User: The target is an acyltransferase from Lachnospiraceae.

Target sequence: MEKLKIILKICRTFVELLLKKIIHRGFYFNCVILKSKSAKIKINRLANLSIGAKVRLDDNCDIRSSKNLSIGRGSEIGVGTAIISTKTGTVEIEENVFLNRNCTVVSCEKIVIGAGTAIGYNVVILDHDHYYVKDGPQPWNKIKTAPVIIGKNVWIGANVTILAGTTIGDNAVIAAGSVIKGDIPKSKLILQKRSTEYREIK

Starting binder: SVDLSRYGLTPRLVEAFAFFLRRARERGLEEQVIMFLASLAETVDEDEFERAVESFRRFLERNGVDVSPEEFAEAAREFRREVRRR

Predicted complex (target, then binder):
């Protein structure tokens, strides 16, 4: 029963993705992909998307390439997770990466997630931010970017935010709830201590 | 091998994980397990604790360490009980 369900999903996925490959010259996929019916794949004209063998795309995940997006073999994209390459962005997910539920990965320049890395629930990874001006209307459509490079075999806890210009070395462990910007050395544990201050309203 | 005191841990605290630490060491992951345990010791919220445990179990599986979900979760709960006694 379970093996038959898996085979049927692979066959259905193959037919669905073959039709996309006929239309989109930049789409490459392996025939052994396990995709939920509710998982969405969108490829803009002239964009590239590559999906390696044994990739799993869970319910309601959202994979969008407007420039370059690759998902390496054996990787798993969790329920509701969005991976978006904008027209200026590249997302490279290497082999055997696990993205848990409800993550958001949006690139306007470059995001790399190294092989064997596991990312917890509700993680946000952005390589861009908006400009602020001192006076006058805020320029919401102007952005600044800096690459995000996450190394191999990194474990990232739930509810972590990874900001533009962050580099995380191989084998690092990022505690849940962290907000990360800057260079994290390899093989380091990151714990962010917090304090609470109470002030009277007046 | 790995100096537990660097992470605020003792052999007693990690005893529930002895089997998994040995398995992880075979794959070069012992220090990452110890770092995870140090992170887990700081986790107060029950839902966050449970999600972190399962997320790290998945990490170990993807790195070649086959881990029973039930056994790993029980080891993590025992670890938490020991941390709270201190």
């Amino acid at each position: 029963m379970e093996k038959l369900k898996i085979i049927l999903k692979i066959c259905r996925t193959f037919v669905e993705l073959l039709l996309k490959k006929i239309i989109h010259r930049g789409f490459y996929f392996n025939c052994v992909i396990l995709k939920s019916k509710s998982a969405k794949i969108k490829i803009n004209r002239l964009a590239n998307l590559s999906i390696g063998a044994k990739v799993r795309l869970d319910d309601n995940c959202d994979i969008r390439s407007s420039k370059n997006l690759s998902i390496g073999r054996g990787s798993e994209i969790g329920v509701g997770t969005a991976i978006i390459s904008t027209k200026t962005g590249t997302v490279e997910i290497e082999e055997n990466v696990f993205l848990n539920r409800n993550c958001t990965v949006v690139s306007c320049e470059k995001i790399v997630i190294g092989a064997g890395t596991a990312i917890g629930y509700n993680v946000v990874i952005l390589d861009h931010d908006h400009y602020y001006v001192k006076d006058g209307p805020q320029p919401w459509n102007k952005i600044k970017t800096a690459p995000v490079i996450i190394g191999k075999n990194v474990w990232i806890g739930a509810n972590v935010t990874i900001l533009a210009g962050t580099t995380i070395g191989d084998n690092a462990v990022i505690a849940a709830g962290s907000v990360i910007k800057g260079d994290i050395p390899k093989s380091k544990l990151i714990l962010q201590k917090r304090s609470t201050e109470y002030r009277e309203i007046k | 091998s790995v100096d537990l005191s660097r992470y605020g841990l003792t052999p007693r605290l990690v005893e529930a994980f002895a089997f998994f630490l040995r398995r992880a060491r075979e794959r070069g992951l012992e220090e990452q397990v110890i770092m995870f345990l140090a992170s887990l010791a700081e986790t107060v919220d029950e839902d966050e604790f449970e999600r972190a445990v399962e997320s790290f179990r998945r990490f170990l599986e993807r790195n070649g360490v086959d881990v029973s979900p039930e056994e790993f979760a029980e080891a993590a709960r025992e670890f938490r009980r020991e941390v709270r006694r201190r």

Reply: All structures and effects of sequence changes here come from computational prediction, not measurement.

User: Suppose E48V+S55T is introduced into the binder. What happens to its binding?

Reply: It is predicted to weaken. In the starting design, Glu48 rests against target Ala176 and Ser55 hydrogen-bonds to target Trp155. The mutant cannot be placed reliably, so its contacts offer no explanation.

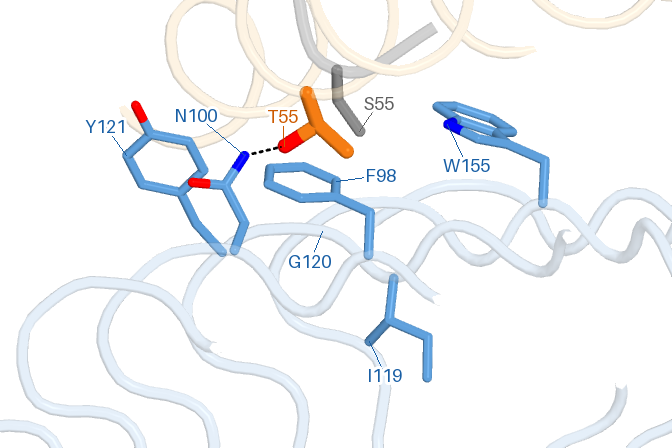
S55T near target Asn100 and Trp155, with the old side chain gray, the new one orange and target residues blue. These views use one predicted model apiece and draw its polar contacts as dashes; some don't hold up in repeat predictions, and the text doesn't count them.

User: Does Q32I+F56L+R62H+N63M strengthen or weaken the complex?

Reply: It weakens it greatly in the prediction, leaving no dependable pose. Binder Gln32, Arg62 and Asn63 all hydrogen-bond to the target's backbone, Arg62 pairs with target Glu76, and Phe56 lies against target Trp155. The replacements probably cannot reproduce that polar network.

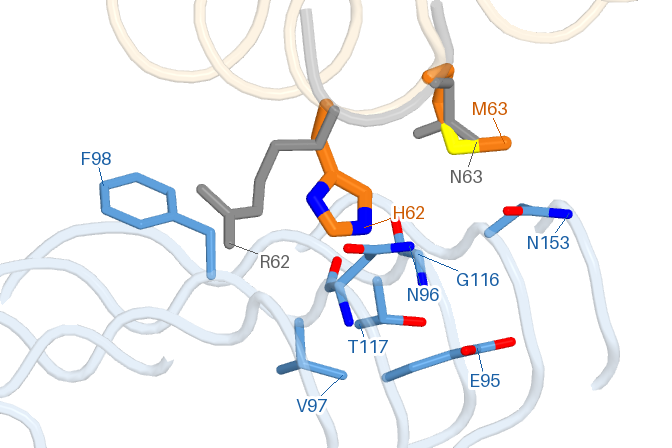
R62H+N63M near target Asn96, Phe98 and Gly116, overlaid on the earlier pose.

User: Would E48D+F56L outcompete the current lead?

Reply: No, it is expected to lose badly, and its placement is uncertain. The swaps shorten the side chain by target Ala176 and remove a ring from target Trp155. F56L appears in both large setbacks, making it a suspect, though it is not isolated.

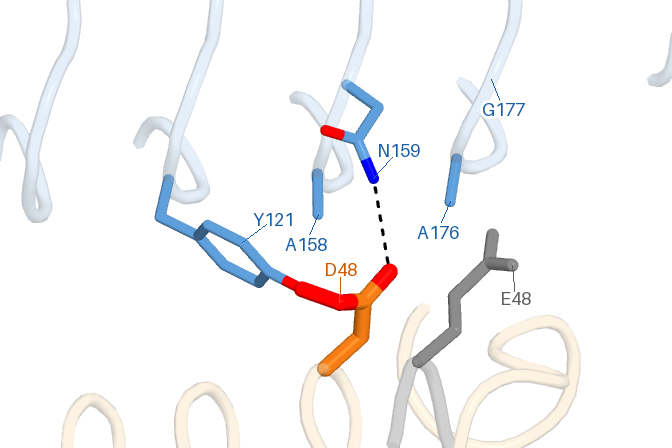
E48D near target Asn159 and Ala176.

User: Would R51Q+A52D be a stronger or weaker candidate?

Reply: Much stronger, the predictions suggest, and it becomes the current lead. Gln51 keeps arginine's contact with target Tyr121 and adds Ala158. Asp52 stays against target Trp155 and hydrogen-bonds to the Ala158 backbone, which alanine's methyl cannot do.

Binder Glu48 also gains a bond to target Asn159, Ser55 switches from target Trp155 to Asn100, and Asn63 loses its bond to target Gly116. The new backbone anchor plausibly helps, but the swaps share the credit.

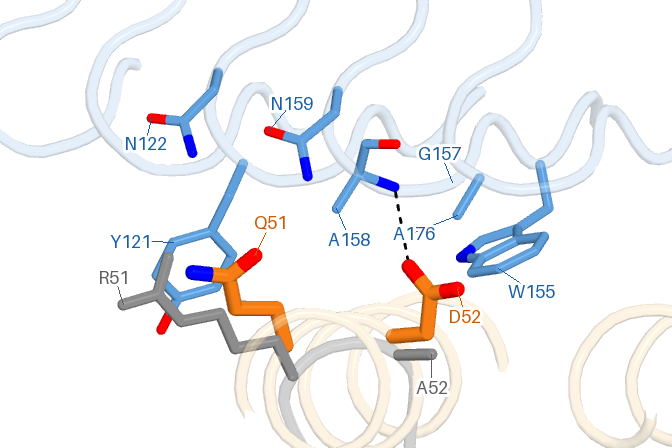
R51Q+A52D near target Tyr121, Trp155 and Ala158.

User: What happens to binding if S55T is added alone?

Reply: It is predicted to improve, and the swap is kept. Thr55 preserves serine's hydrogen bond to target Asn100 while nestling against Gly120 and Trp155. Its extra methyl probably fills a small gap without sacrificing the hydroxyl.

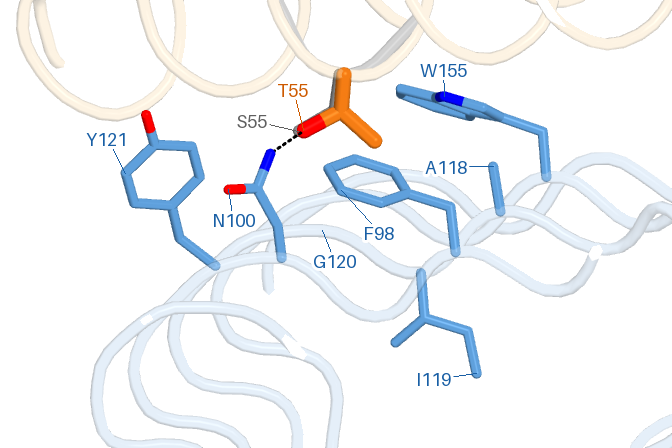
S55T among target Asn100, Gly120 and Trp155.

User: Does F36R+A38G+F56R+R58S strengthen or weaken the complex?

Reply: It weakens it sharply in the model, and no clear pose emerges. Charged arginines replace binder Phe36 and Phe56 against target Trp155, while Ser58 cannot keep arginine's salt bridge to target Glu76. Binder Ala38 only grazes the target, but glycine may loosen its helix.

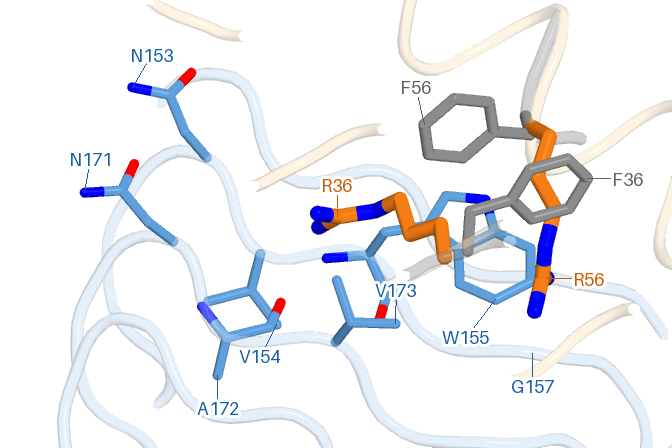
F36R+F56R near target Trp155 and Val173, overlaid on the earlier pose.

User: Would A38M outcompete the current lead?

Reply: No, it is predicted to fall far behind. Alanine just brushes target Leu189 and Leu191, whereas methionine presses against Leu189. Binder Tyr7 loses that same leucine, Glu48 fits less closely against target Asn159, and Glu54 loses a bond to target Asn100. The longer side chain may be crowding out Tyr7.

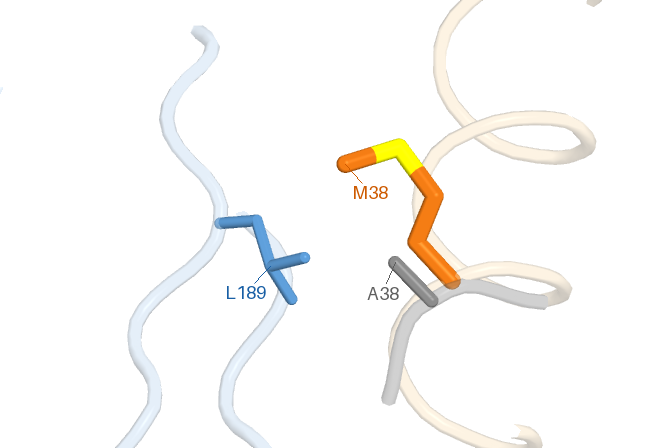
A38M beside target Leu189.

User: Is M35Y+S39W+T55V+F59Y a stronger or weaker candidate?

Reply: Far weaker, by prediction, and the binder shifts. Tyr35 gives up methionine's contacts with target Ser187 and Lys188, while Trp39 reaches target Tyr121, Ala158 and Ala176 instead of Ala175. Val55 cannot hydrogen-bond to target Asn100, and Tyr59 leaves target Trp155 for Asn171 and Val173. Binder Gln32 also loses its original backbone bonds. The added bulk may force a poorer fit.

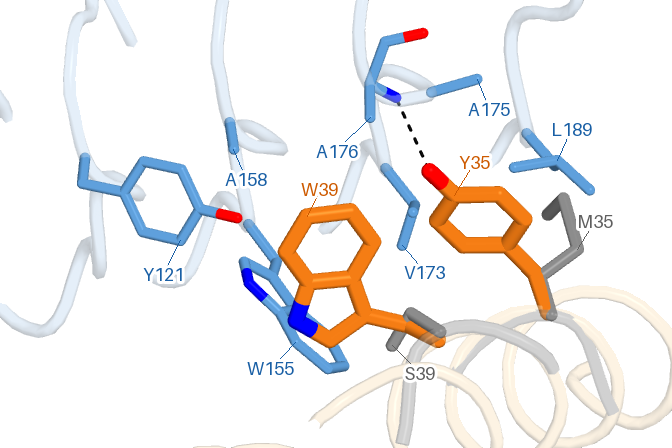
M35Y+S39W near target Tyr121, Val173 and Leu189, with the old binder overlaid on the new pose.

User: Suppose M35F+F59D is introduced. How does binding respond?

Reply: It is expected to drop steeply, with no trustworthy pose. Flexible binder Met35 lies along target Val173, Ser187, Lys188 and Leu189, where a rigid ring may fit badly. Asp59 puts a charge where phenylalanine covers target Ala118, Asn153 and Trp155.

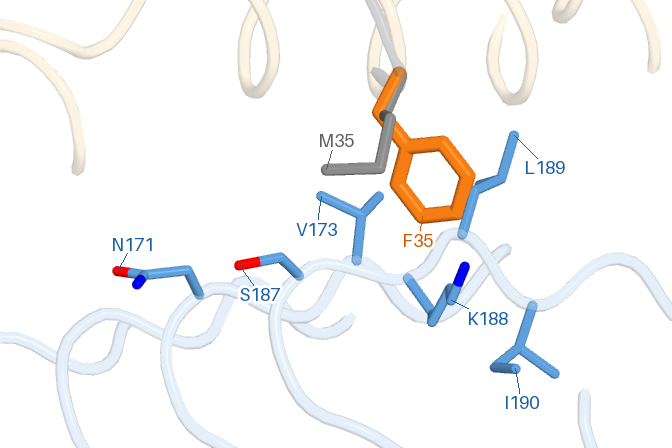
M35F near target Val173 and Leu189, overlaid on the earlier pose.

User: Does F36W strengthen or weaken the complex?

Reply: Neither, according to the prediction, so Phe36 stays. Both rings lie against target Trp155, and binder Glu48 merely leans toward target Ala176 instead of Asn159. The larger aromatic seems tolerated but finds no new partner.

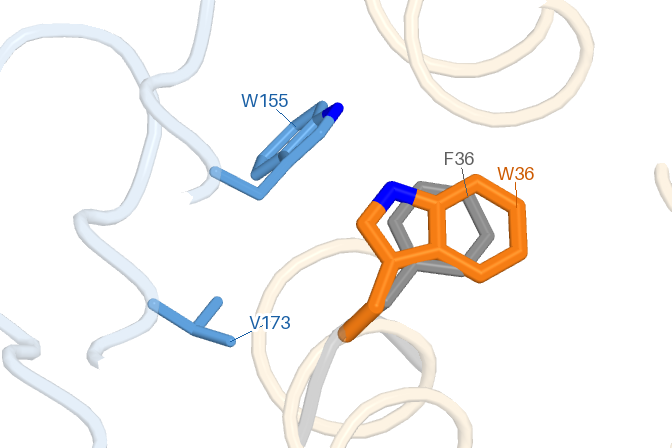
F36W beside target Trp155 and Val173.

User: Would S39W+T55M outcompete the current lead?

Reply: No, it is modelled as losing by a wide margin, without a settled pose. Binder Ser39 fits against target Ala175, and Thr55 against target Gly120 and Trp155. Both replacements may be too large, and methionine lacks the hydroxyl that bonds to target Asn100.

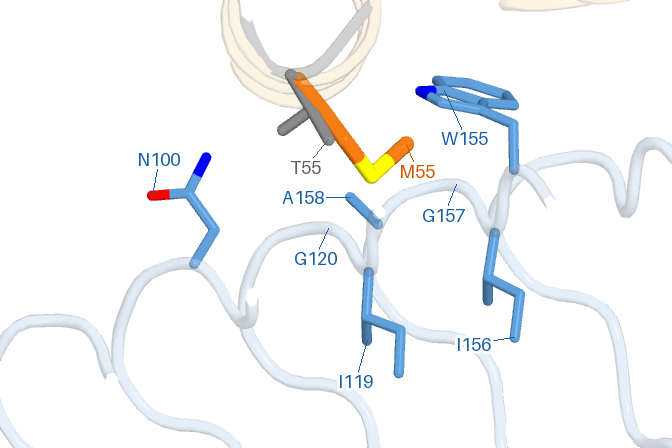
T55M near target Asn100, Gly120 and Trp155, overlaid on the earlier pose.

User: Would E48F be a stronger or weaker candidate?

Reply: Weaker, the model suggests. Phenylalanine trades glutamate's hydrogen bond to target Asn159 for contact across Asn159, Ala176 and Gly177. Binder Gln51 picks up a bond to Asn159, but Tyr7, Gln32 and Ser39 lose interactions with target Leu189, Asn171 and Ala175, respectively. Accommodating the ring may cost fit elsewhere.

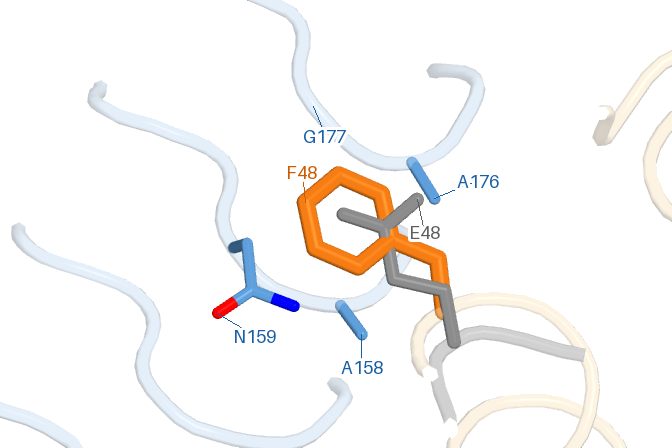
E48F near target Asn159, Ala176 and Gly177.

User: What would E48S+Q51A+T55S+F56Y do to binding?

Reply: It is predicted to weaken considerably. Ser48 leaves target Asn159 for Tyr121, and Ala51 keeps Tyr121 but loses Ala158. Ser55 bonds to target Trp155 instead of Asn100, while Tyr56 still touches Trp155. Undoing the helpful threonine swap probably contributes, though the others may too.

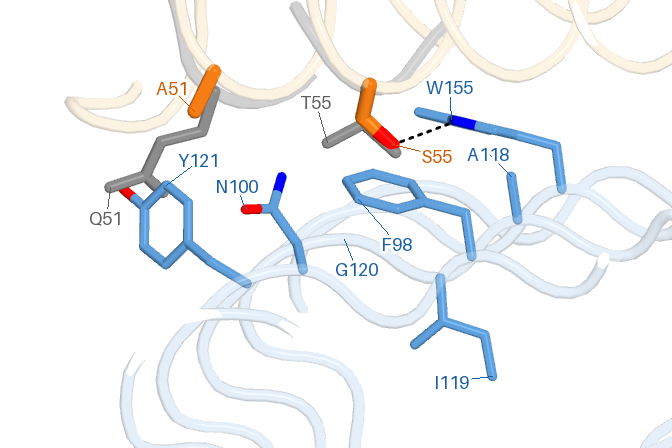
Q51A+T55S near target Asn100, Tyr121 and Trp155.

User: Does S39F+E48S+Q51Y+D52M strengthen or weaken the complex?

Reply: It weakens it severely in the prediction, and the binder's position is unresolved. Met52 cannot make aspartate's bond to the target's Ala158 backbone, and Ser48 may not reach target Asn159. Rings at binder positions 39 and 51 could also crowd target Ala175 and Tyr121.

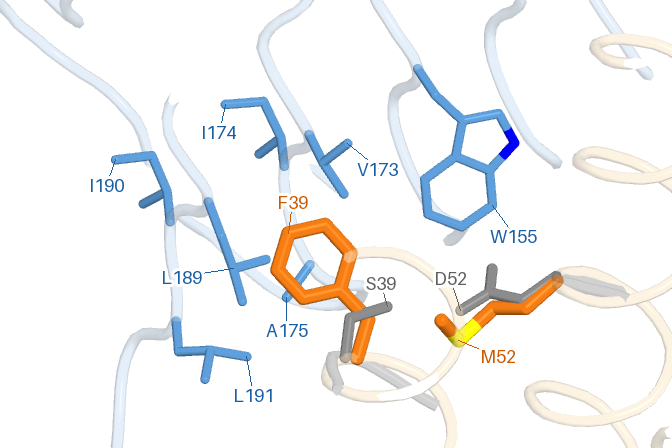
S39F+D52M near target Trp155 and Ala175, overlaid on the earlier pose.

User: Would E48D+Q51D+D52E+R62L outcompete the current lead?

Reply: No, it is expected to trail badly. Asp48 and Glu52 retain the hydrogen bonds to target Asn159 and Ala158, and Asp51 gains a salt bridge to target Arg101. Leu62 still touches target Asn96 and Phe98, but loses arginine's bonds to Gly74 and Asn96 and its salt bridge to Glu76. That lost network is the likeliest cause, although it is not isolated.

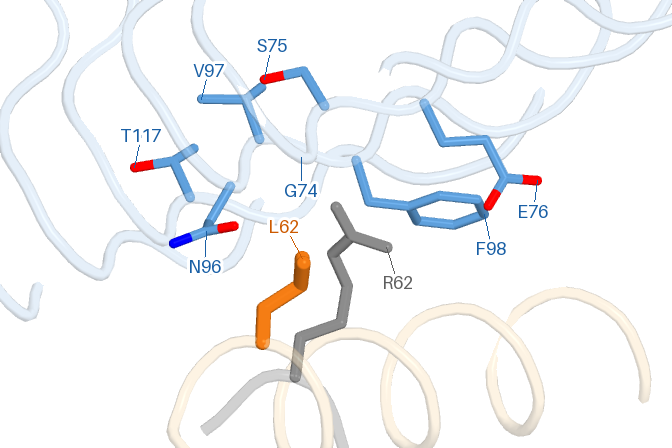
R62L near target Gly74, Glu76, Asn96 and Phe98.

User: Is L4V+I34V+E48V+N63Q a stronger or weaker candidate?

Reply: Stronger, by prediction, and it becomes the current lead. Binder Asn63 only skims target Gly116 and Asn153, whereas the longer glutamine hydrogen-bonds to the Gly116 backbone and to Asn153. Val48 gives up the bond to target Asn159, Gln51 loses target Ala158, and binder positions 4 and 34 have no consistent target contact before or after. Glutamine's reach is a plausible explanation, but no swap can be credited alone.

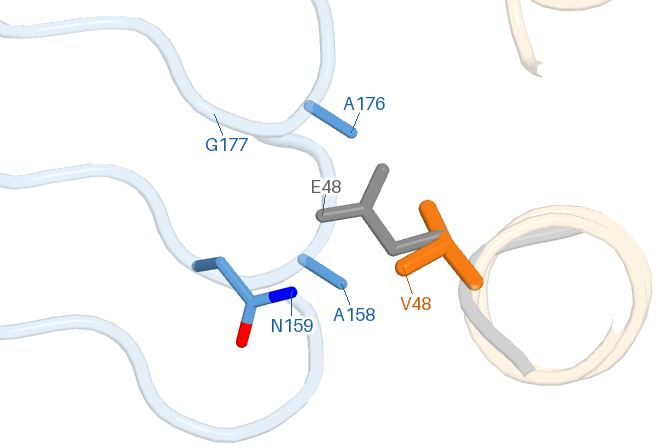
E48V near target Ala158, Asn159 and Ala176.

User: Which design is best overall?

Reply: The current lead, carrying L4V+I34V+E48V+R51Q+A52D+S55T+N63Q, has a confidently modelled interface and is predicted to bind far better than the start. It includes both swaps from the unsuccessful first mutant, so their effect seems to depend on the surrounding residues.

Its sequence: SVDVSRYGLTPRLVEAFAFFLRRARERGLEEQVVMFLASLAETVDEDVFEQDVETFRRFLERQGVDVSPEEFAEAAREFRREVRRR

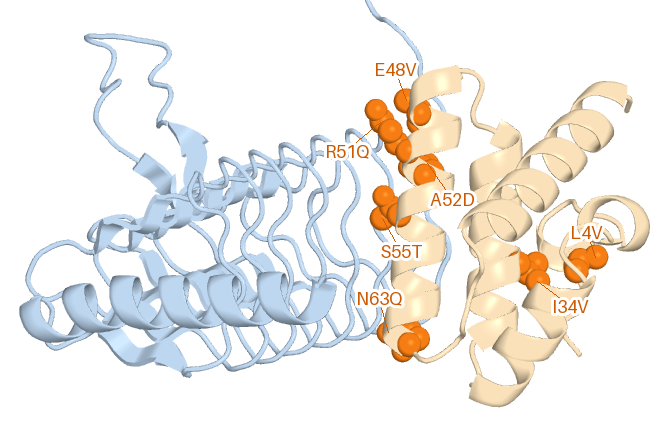
The final complex, with the target pale blue, the binder pale orange and changed side chains as orange spheres.

User: What does this target want from a binder?

Reply: The predictions favor surrounding target Trp155 with aromatics at binder positions 36, 56 and 59, with flexible Met35 and Tyr7 against target Leu189. Position 55 suits threonine, which is compact and offers a hydroxyl to target Asn100.

They also favor polar anchors, notably to the target's loop backbone: binder Gln32 to Asn153 and Asn171, Asp52 to Ala158, Gln63 to Gly116, and Arg62 to Gly74 and Asn96. Binder Arg58 and Arg62 complement the charge of target Glu76, and Gln51 rests against target Tyr121.

They disfavor bulk at binder positions 38 and 48. On the less direct evidence of combined swaps, they also argue against large residues at 39 and 55, rings at 35, charges in place of the aromatics, and losing Arg62.